# Fitting a minibinder to a strand and helix of a Phenylobacterium endonuclease domain

The site poses a mixed chemical problem. An exposed strand offers backbone groups that need well-placed hydrogen-bond partners, while the helix beside it presents greasy side chains bordered by carboxylates. The target is an endonuclease domain-containing protein from Phenylobacterium sp., and the binder is a helical miniprotein of 82 residues. All structures and effects here are computed, and none has been confirmed by experiment.

Target sequence: MTEPEVMLWSRLRRRLPDEPVFRRQHPVGVYILDFFCPTARLAVEIDGHLHGEDAQRAHDERRDRWLVSQSLVVQRITASSVFEDVDEIADGLRILAASLAGQKP

Starting binder: MEKEEKIKKLAKLAKKAKSGETLFHILIAIAILKKDPEQAELSMELHDKYKDKEDYLDKLMKILERYMNGESFEEAVKEVLQ

Modelled complex:
């Protein structure tokens, strides 16, 4: 795992009462998600490349489109954001996951 | 954690969204916390009309910025879409 993945996982791995649980390195189809919350169907992807790499961006867009077609909500986060704001990102992800898990189809 | 704090954290997460689909779901989460069905309905309307447009994310980001600066959601939507 990259350093930003380690930082974010250290926050998301906590099992809090009545909160959705996150998993790491979760397979969906041909892809392996950095993090996944099953009850929320929330995929979290850390951008492992510097901002602006065109070939990687095209691959990420195709991957995200396919994940959305599988009824997943995809939150892609840059590594720089994780370095700056990991606690706020983790808190936001937990709040989003709780909202998604409470919604009915 | 208080409702207003949760909304603030969701808004911070929304500013990092890389797709209009993700931002749409965050806006719905905010509407649920605020118990604001008009915001939810407007958000769903925007999604239905604009989700396939290339500028969908840009439009939602502008709406979010106005909303977080104190405009009502309806006013923010009207301003961005006119």
């Amino acid at each position: 795992m990259t350093e930003p993945e380690v930082m974010l996982w250290s926050r998301l791995r906590r099992r809090l009462p009545d909160e959705p649980v996150f998993r790491r390195q979760h397979p969906v189809g041909v892809y392996i998600l950095d993090f996944f919350c099953p009850t929320a169907r929330l995929a979290v992807e850390i951008d492992g490349h510097l901002h602006g790499e065109d070939a990687q961006r095209a691959h990420d867009e195709r991957r995200d489109r396919w994940l959305v077609s599988q009824s997943l909500v995809v939150q892609r986060i840059t590594a720089s954001s994780v370095f700056e704001d990991v606690d706020e990102i983790a808190d936001g992800l937990r709040i989003l996951a709780a909202s998604l898990a409470g919604q009915k189809p | 954690m208080e409702k207003e704090e949760k909304i603030k954290k969701l808004a911070k997460l929304a500013k990092k969204a890389k797709s209009g689909e993700t931002l749409f779901h965050i806006l719905i989460a905010i509407a649920i916390l605020k118990k604001d069905p008009e915001q939810a309905e407007l958000s769903m309307e925007l999604h239905d009309k604009y989700k396939d447009k290339e500028d969908y994310l840009d439009k939602l980001m502008k709406i979010l910025e106005r909303y977080m600066n104190g405009e009502s959601f309806e006013e923010a939507v009207k301003e961005v879409l006119q």

At the outset, the binder's first helix lies along the target helix carrying E88, D91, I95 and L96. The following loop and the start of its second helix meet the target strand, V73 to T78. Every swap is in the binder, and each variant is built on and compared with the current lead, initially the starting design.

## The acidic rim and the strand edge

We begin with K9E/I32A. Binder K9 forms salt bridges with target E88 and D91 and rests on I95, while binder I32 touches target Q103. The predicted outcome for binding is a decline, and the variant is dropped. No reliable pose emerges. A glutamate facing carboxylates is a plausible cause, though the trimmed isoleucine may contribute.

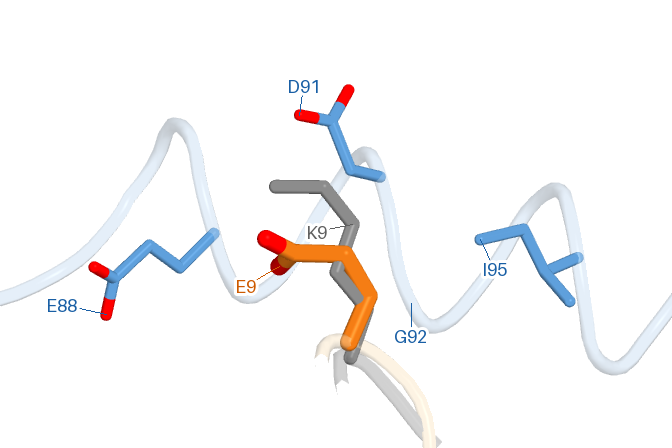
K9E near target E88, D91 and I95, with the old side chain gray, the new one orange and target residues blue, as in all close-ups. Only one of the repeated predictions is pictured each time, with dashes for its possible hydrogen bonds; a bond that most other predictions lack is treated as absent in the text.

In E21Q/T22S, the outgoing glutamate lies against target V68, and the threonine touches Q75 and hydrogen-bonds to the V74 backbone. The computed effect is strongly favorable, making this the current lead. Binder Q21 keeps the V68 contact and takes over the bond to V74, while S22 stays against Q75. An amide can donate to a backbone carbonyl where a carboxylate cannot, and serine may fit more easily, but their contributions are not separated.

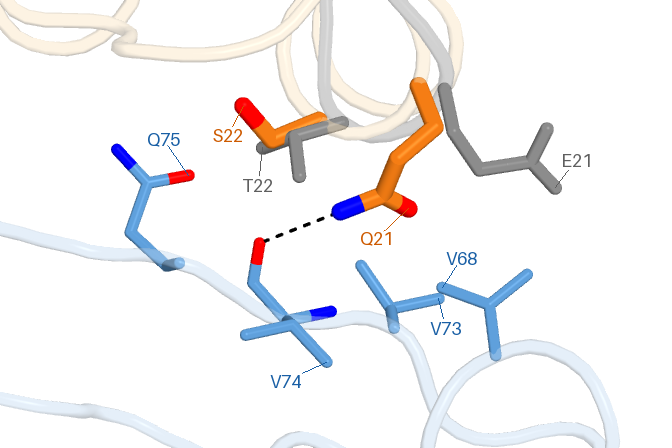
E21Q/T22S beside target V68, V73, V74 and Q75.

Q21D/H25D replaces that glutamine, with its V68 and V74 contacts, and a histidine resting on target V73 and L100. Predicted affinity is much lower, so the lead stands. Binder D21 finds no lasting partner and D25 retains only V73. Binder S22 picks up the V74 bond, but short, charged side chains probably suit this largely nonpolar patch poorly.

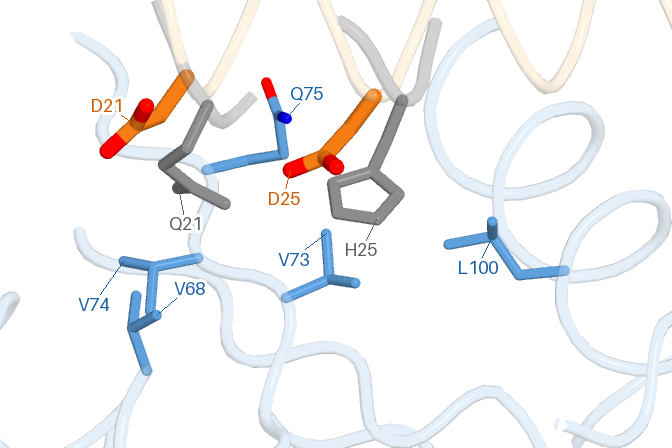
Q21D/H25D with target V68, V73, V74, Q75 and L100.

## The loop and its surroundings

K18S/K51Q changes a loop lysine lying on target R76 and T78, and another with no regular target contact. The binder is expected to hold more firmly, and both swaps carry forward. Its S18 hydrogen-bonds to the backbone of target R76, while Q51 stays clear. Binder Q21 and S22 add bonds to the target's L72 backbone and Q75, respectively. Removing a long cation beside an arginine may let the loop settle closer.

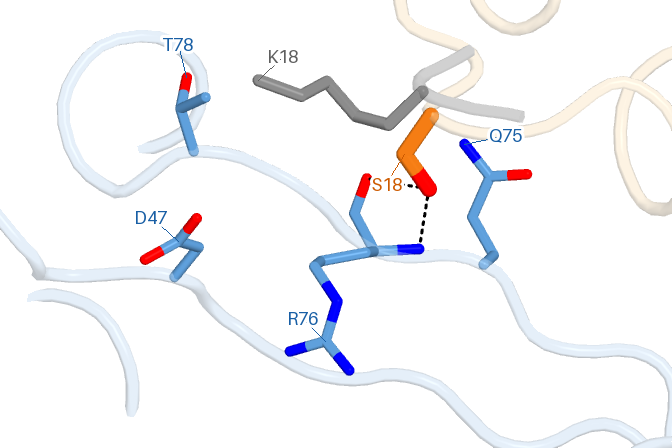
K18S among target D47, Q75, R76 and T78.

S18E/I26Y replaces the serine bonded to target R76 and an isoleucine touching target L96. Against the current lead, it likely loses by a wide margin and is set aside. Binder Y26 keeps L96 and hydrogen-bonds to Q75, but E18 gives up the backbone bond and sits near target D47. Repulsion is a reasonable suspect, with the tyrosine's bulk another.

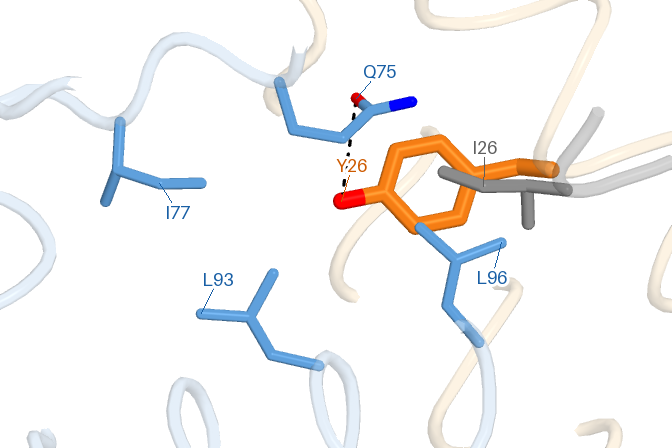
I26Y against target Q75, I77, L93 and L96.

K12R/E41K alters a lysine paired with target E88 and a glutamate off the interface. Binding is expected to stay about level, and the lead is kept. Binder R12 makes the same salt bridge and K41 finds no steady partner, suggesting that either cation serves at position 12.

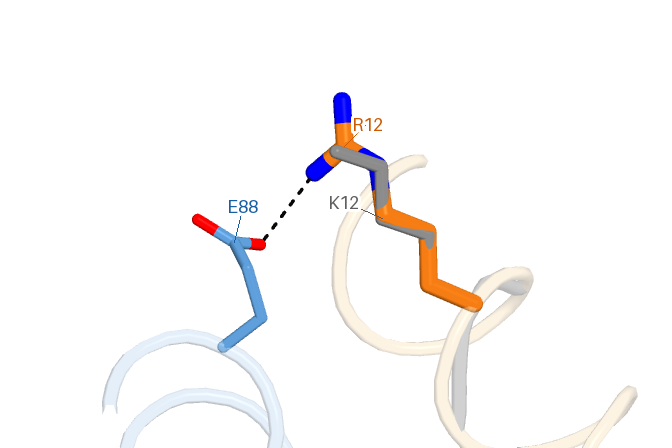
K12R beside target E88.

A17V/A40K changes a loop alanine that just grazes target Q75 and another that makes no lasting contact. The predicted result is an improvement, and this becomes the current lead. Binder V17 only brushes target Q75 through T78, and K40 stays off the target. Elsewhere, binder K16 gains a backbone-to-backbone bond with target T78, L13 trades L96 for I89, and M1 reaches I95. Binder S18 now also bonds to target D47. The branched valine may steady the loop, although direct contacts explain little.

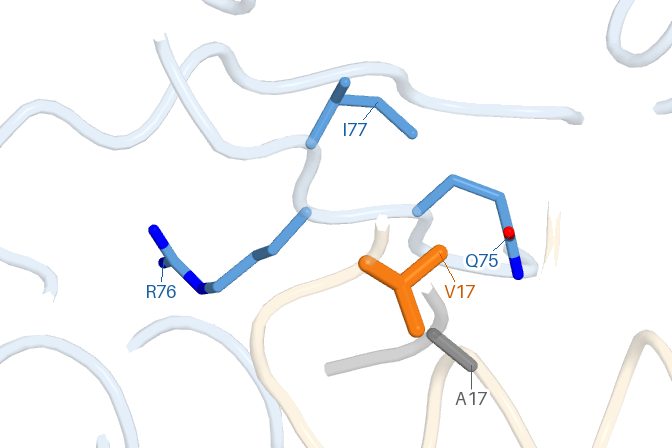
A17V alongside target Q75, R76 and I77.

S18Q/H25M exchanges the serine, which bonds to target D47 and pairs backbones with R76, and the histidine on target V73. The modelled effect is unfavorable, so neither is kept. Binder Q18 preserves the backbone pairing but loses D47, while M25 adds target L100. The bonds from binder K16 to target T78 and Q21 to V74 also go, so extra nonpolar contact apparently cannot make up for a loosened strand.

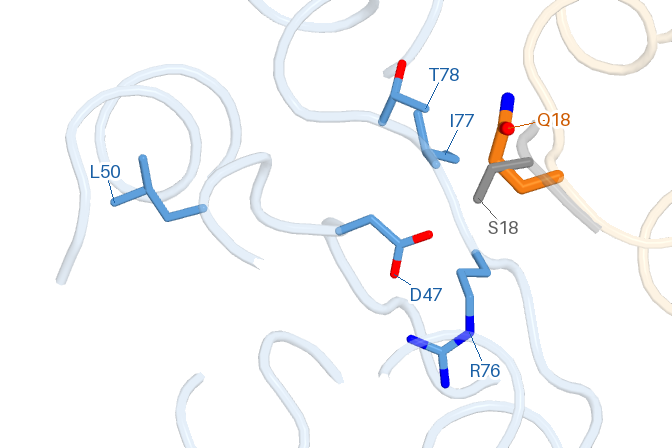
S18Q with target D47, L50, R76, I77 and T78.

S18L/I63T replaces the same serine, bonded to target D47 and R76, along with an isoleucine away from the interface. Affinity is predicted to be lower, leaving the lead unchanged. Binder L18 touches D47, R76 and T78 but cannot hydrogen-bond to the carboxylate, and the same flanking bonds to T78 and V74 disappear. Leucine may crowd the loop, though I63T could also disturb the binder's fold.

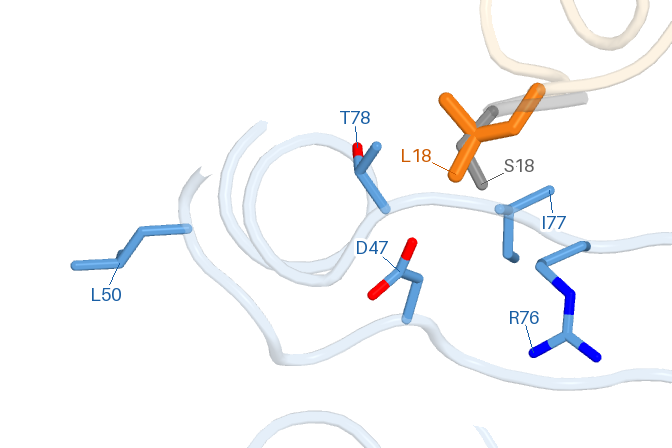
S18L near target D47, R76 and T78.

## Along the target helix

In L10V/A29N, the leucine covers target I95 and L96, and the alanine only skims L96 and S99. The binder is predicted to grip less firmly, and the variant is discarded. Its N29 touches L96 and hydrogen-bonds to S99, but V10 reaches only I95, and binder K9 loses its bridge to target E88. Valine may be too short to cover this hydrophobic patch.

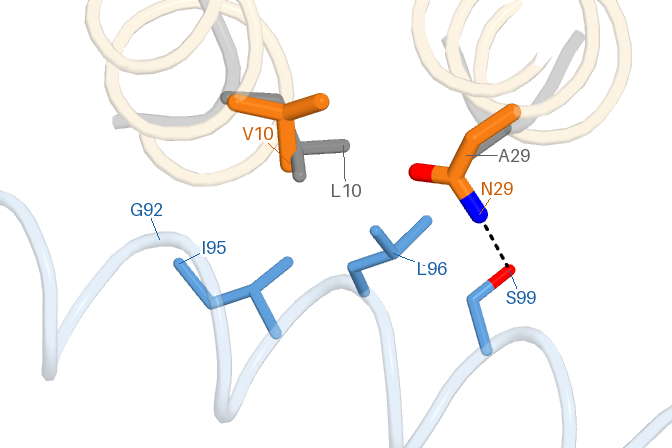
L10V/A29N facing target G92, I95, L96 and S99.

L10R/I32R puts arginines in place of that leucine on target I95 and L96 and the isoleucine on Q103. It likely loses heavily to the current lead, which stays. The complex has no dependable pose, so new contacts cannot be read. Burying a charge among hydrocarbon side chains would be costly, but I32R may share the blame.

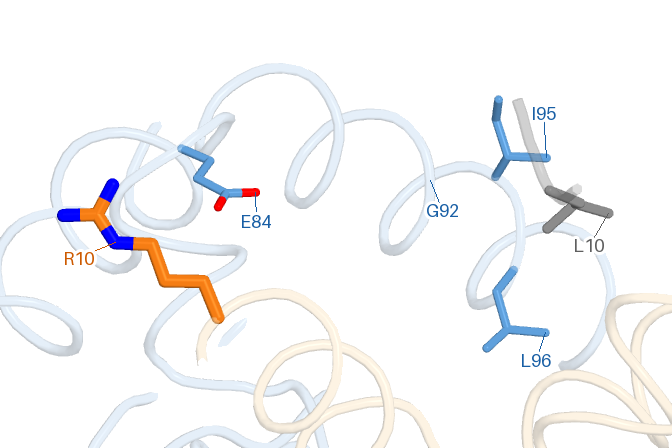
L10R laid onto the earlier design's pose, near target G92, I95 and L96.

S19V/I26H changes a serine at the fringe of target R76 and the isoleucine, which now rests on target Q75. Binding is expected to decrease, and neither swap is retained. Binder V19 contacts R76, while H26 bonds to Q75 and touches L96. These apparent gains do not explain the result, though a polar ring may fit here less well than isoleucine.

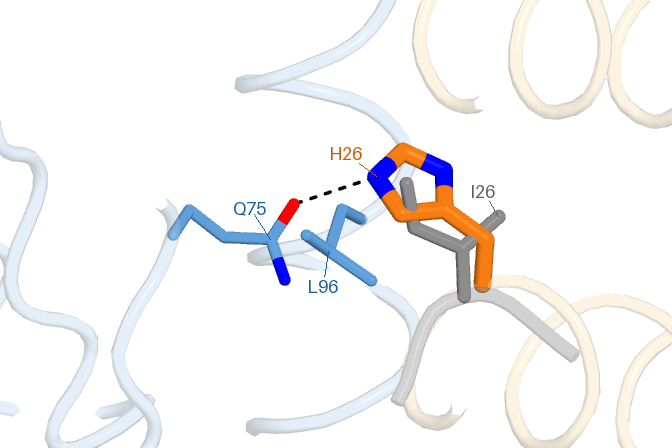
I26H between target Q75 and L96.

K6L/K16I replaces two lysines. The first lies on target I95, and the second spans S81, D85, E88 and I89 while its backbone bonds to T78. The computed outcome is a decline, so the lead holds. Binder L6 still touches I95, and I16 meets I77, S81 and I89 but loses T78 and the acidic neighbors. Lysine probably suits position 16 by combining a nonpolar stem with a positive tip.

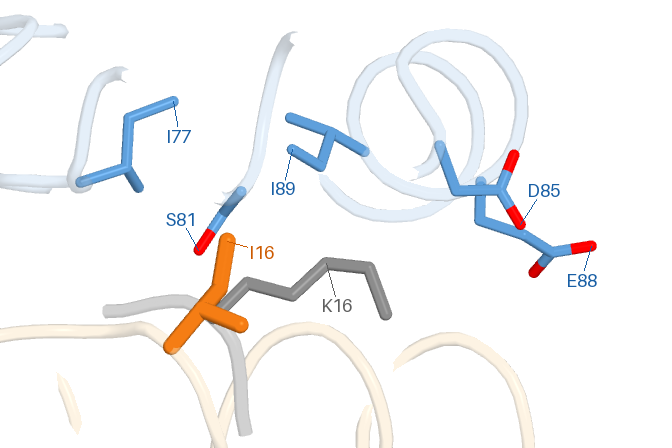
K16I among target I77, S81, D85, E88 and I89.

## Where strand and helix meet

S18K/Q21E restores two starting residues, replacing the serine bonded to target D47 and R76 and the glutamine bonded to V74. The predicted effect is unfavorable, and the lead remains. Binder K18 merely touches target T78 and E21 touches V68, with those hydrogen bonds gone. This supports the idea that bonding along the strand matters.

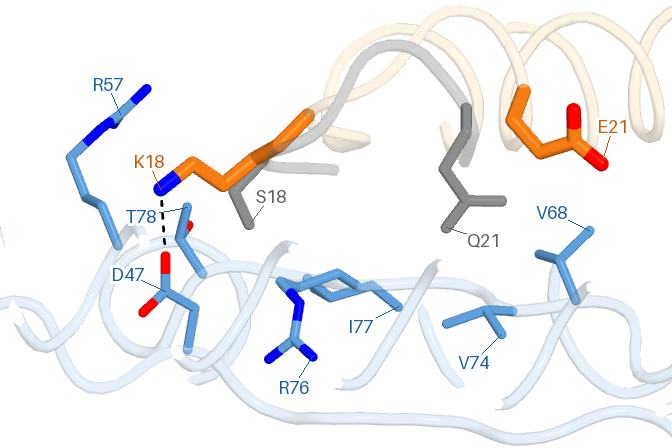
S18K/Q21E with target D47, V68, V74, R76 and T78.

S18H/Q21H puts histidine at the same positions, the partners of target D47, R76 and V74. Modelled affinity is lower, and the variant is not kept. Both histidines bond to the strand backbone and make broader contact, yet the D47 hydrogen bond is lost, as is binder K16's backbone pairing with target T78. The rings may satisfy nearby partners while displacing the loop.

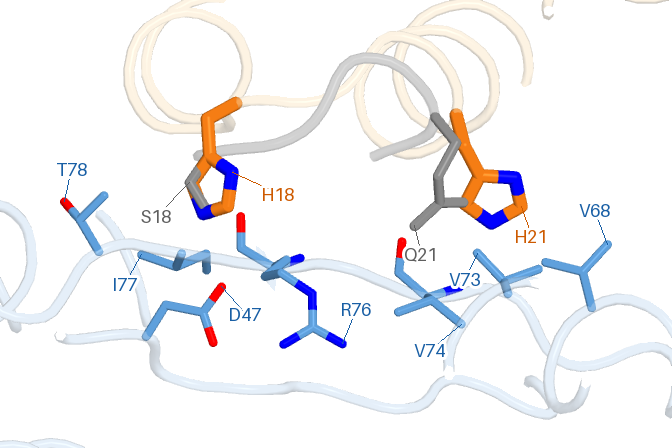
S18H/Q21H along target D47, V68, V74, R76 and T78.

In L13Y/S22N, the leucine sits on target I89, G92 and L93, and the serine bonds to Q75 and the backbones of V74 and R76. The binder is expected to hold less firmly, so the lead stays. Its Y13 keeps the leucine's contacts, reaches I77 and bonds to Q75, while N22 loses V74. Binder K9's bridge to target E88 and K16's pairing with T78 also break, suggesting that the larger residues shift the first helix.

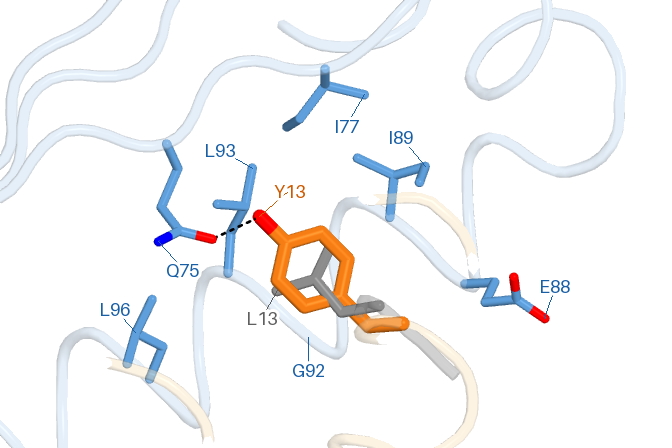
L13Y against target Q75, I77, I89, G92 and L93.

K9N/S18Y replaces the lysine bridging target E88 and D91 and the serine bonded to D47 and R76. Against the current lead, it likely loses badly and is dropped. Binder N9 retains only target I95. Binder Y18 still bonds to D47, but the backbone pairings with R76 and T78 vanish. Weakening both the charged rim and the strand could account for the size of the loss.

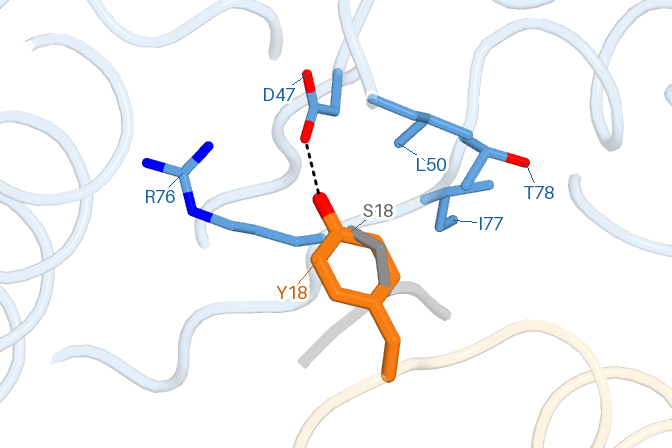
S18Y beside target D47, R76, I77 and T78.

K12A/S22T changes the lysine lying against target E88 and the serine bonded to V74, Q75 and R76. Binding is expected to decrease, and the lead is retained. Binder A12 still touches E88, while T22 keeps the V74 bond and adds V73 but loses its bonds to Q75 and R76. Threonine's extra methyl may hinder close approach, though the lost positive charge could matter too.

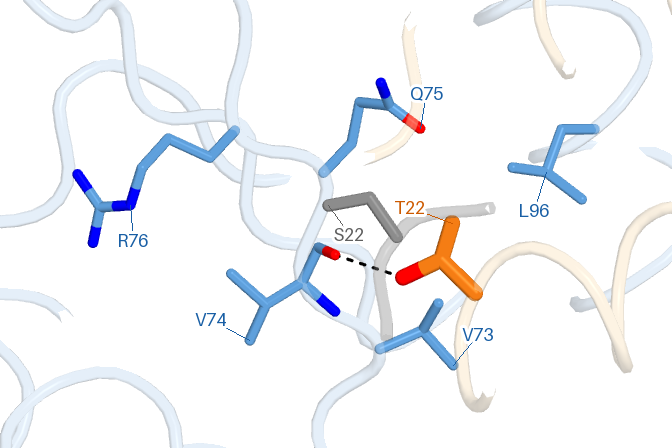
S22T near target V73, V74, Q75 and R76.

K16E/S19H replaces the lysine that bonds to target T78 and spans S81, D85, E88 and I89, plus the serine grazing R76. The predicted outcome is a large decline, and neither swap is kept. Binder E16 bonds to S81 and the T78 backbone but abandons the other partners, H19 touches target V68, and binder S18 loses target D47. A negative charge near the acidic rim may push the loop out of place.

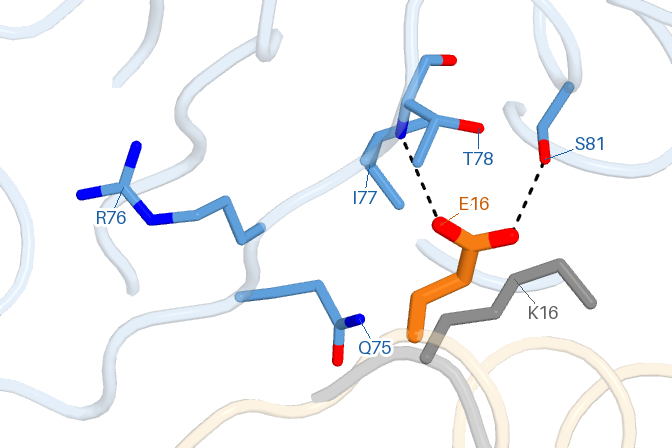
K16E near target R76, I77, T78 and S81, with the old binder laid onto the new pose.

## What the target wants

The best design carries A17V/K18S/E21Q/T22S/A40K/K51Q. It has a confidently modelled interface and is predicted to bind far better than the start.

Final binder: MEKEEKIKKLAKLAKKVSSGQSLFHILIAIAILKKDPEQKELSMELHDKYQDKEDYLDKLMKILERYMNGESFEEAVKEVLQ

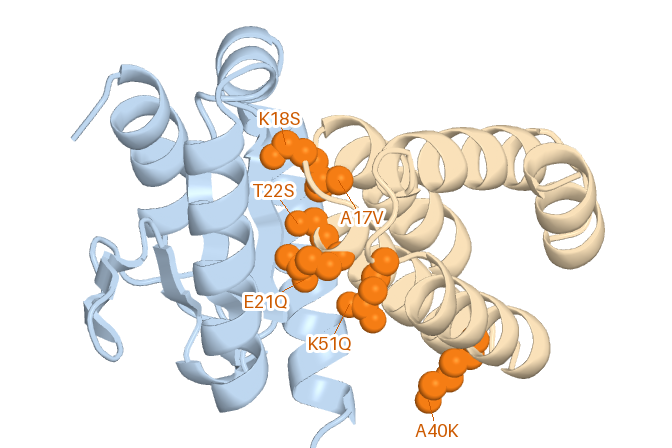
The final complex, with the target pale blue, the binder pale orange and side chains that differ from the start as orange spheres.

Swaps always came in pairs, so preferences at single positions are inferences. Along the strand, the predictions favor neutral hydrogen-bonding residues in the binder: serine at 18 for target D47 and R76, glutamine at 21 for V74, and serine at 22 for V74 through R76. Valine at 17 accompanies the backbone pairing of binder K16 with target T78.

On the target helix, they favor leucines at binder positions 10 and 13, covering I89, G92, L93, I95 and L96. Lysines at 9 and 16 face the acidic rim, and either lysine or arginine serves at 12. Binder H25, I26 and I32 complete the surface against target V73, Q75 and Q103.

The predictions argue against acidic residues at binder positions 9, 16, 18 and 21, shortening or charging position 10, and enlarging 13, 18 or 22. Extra contact is generally a poor trade when it costs hydrogen bonds along the target strand.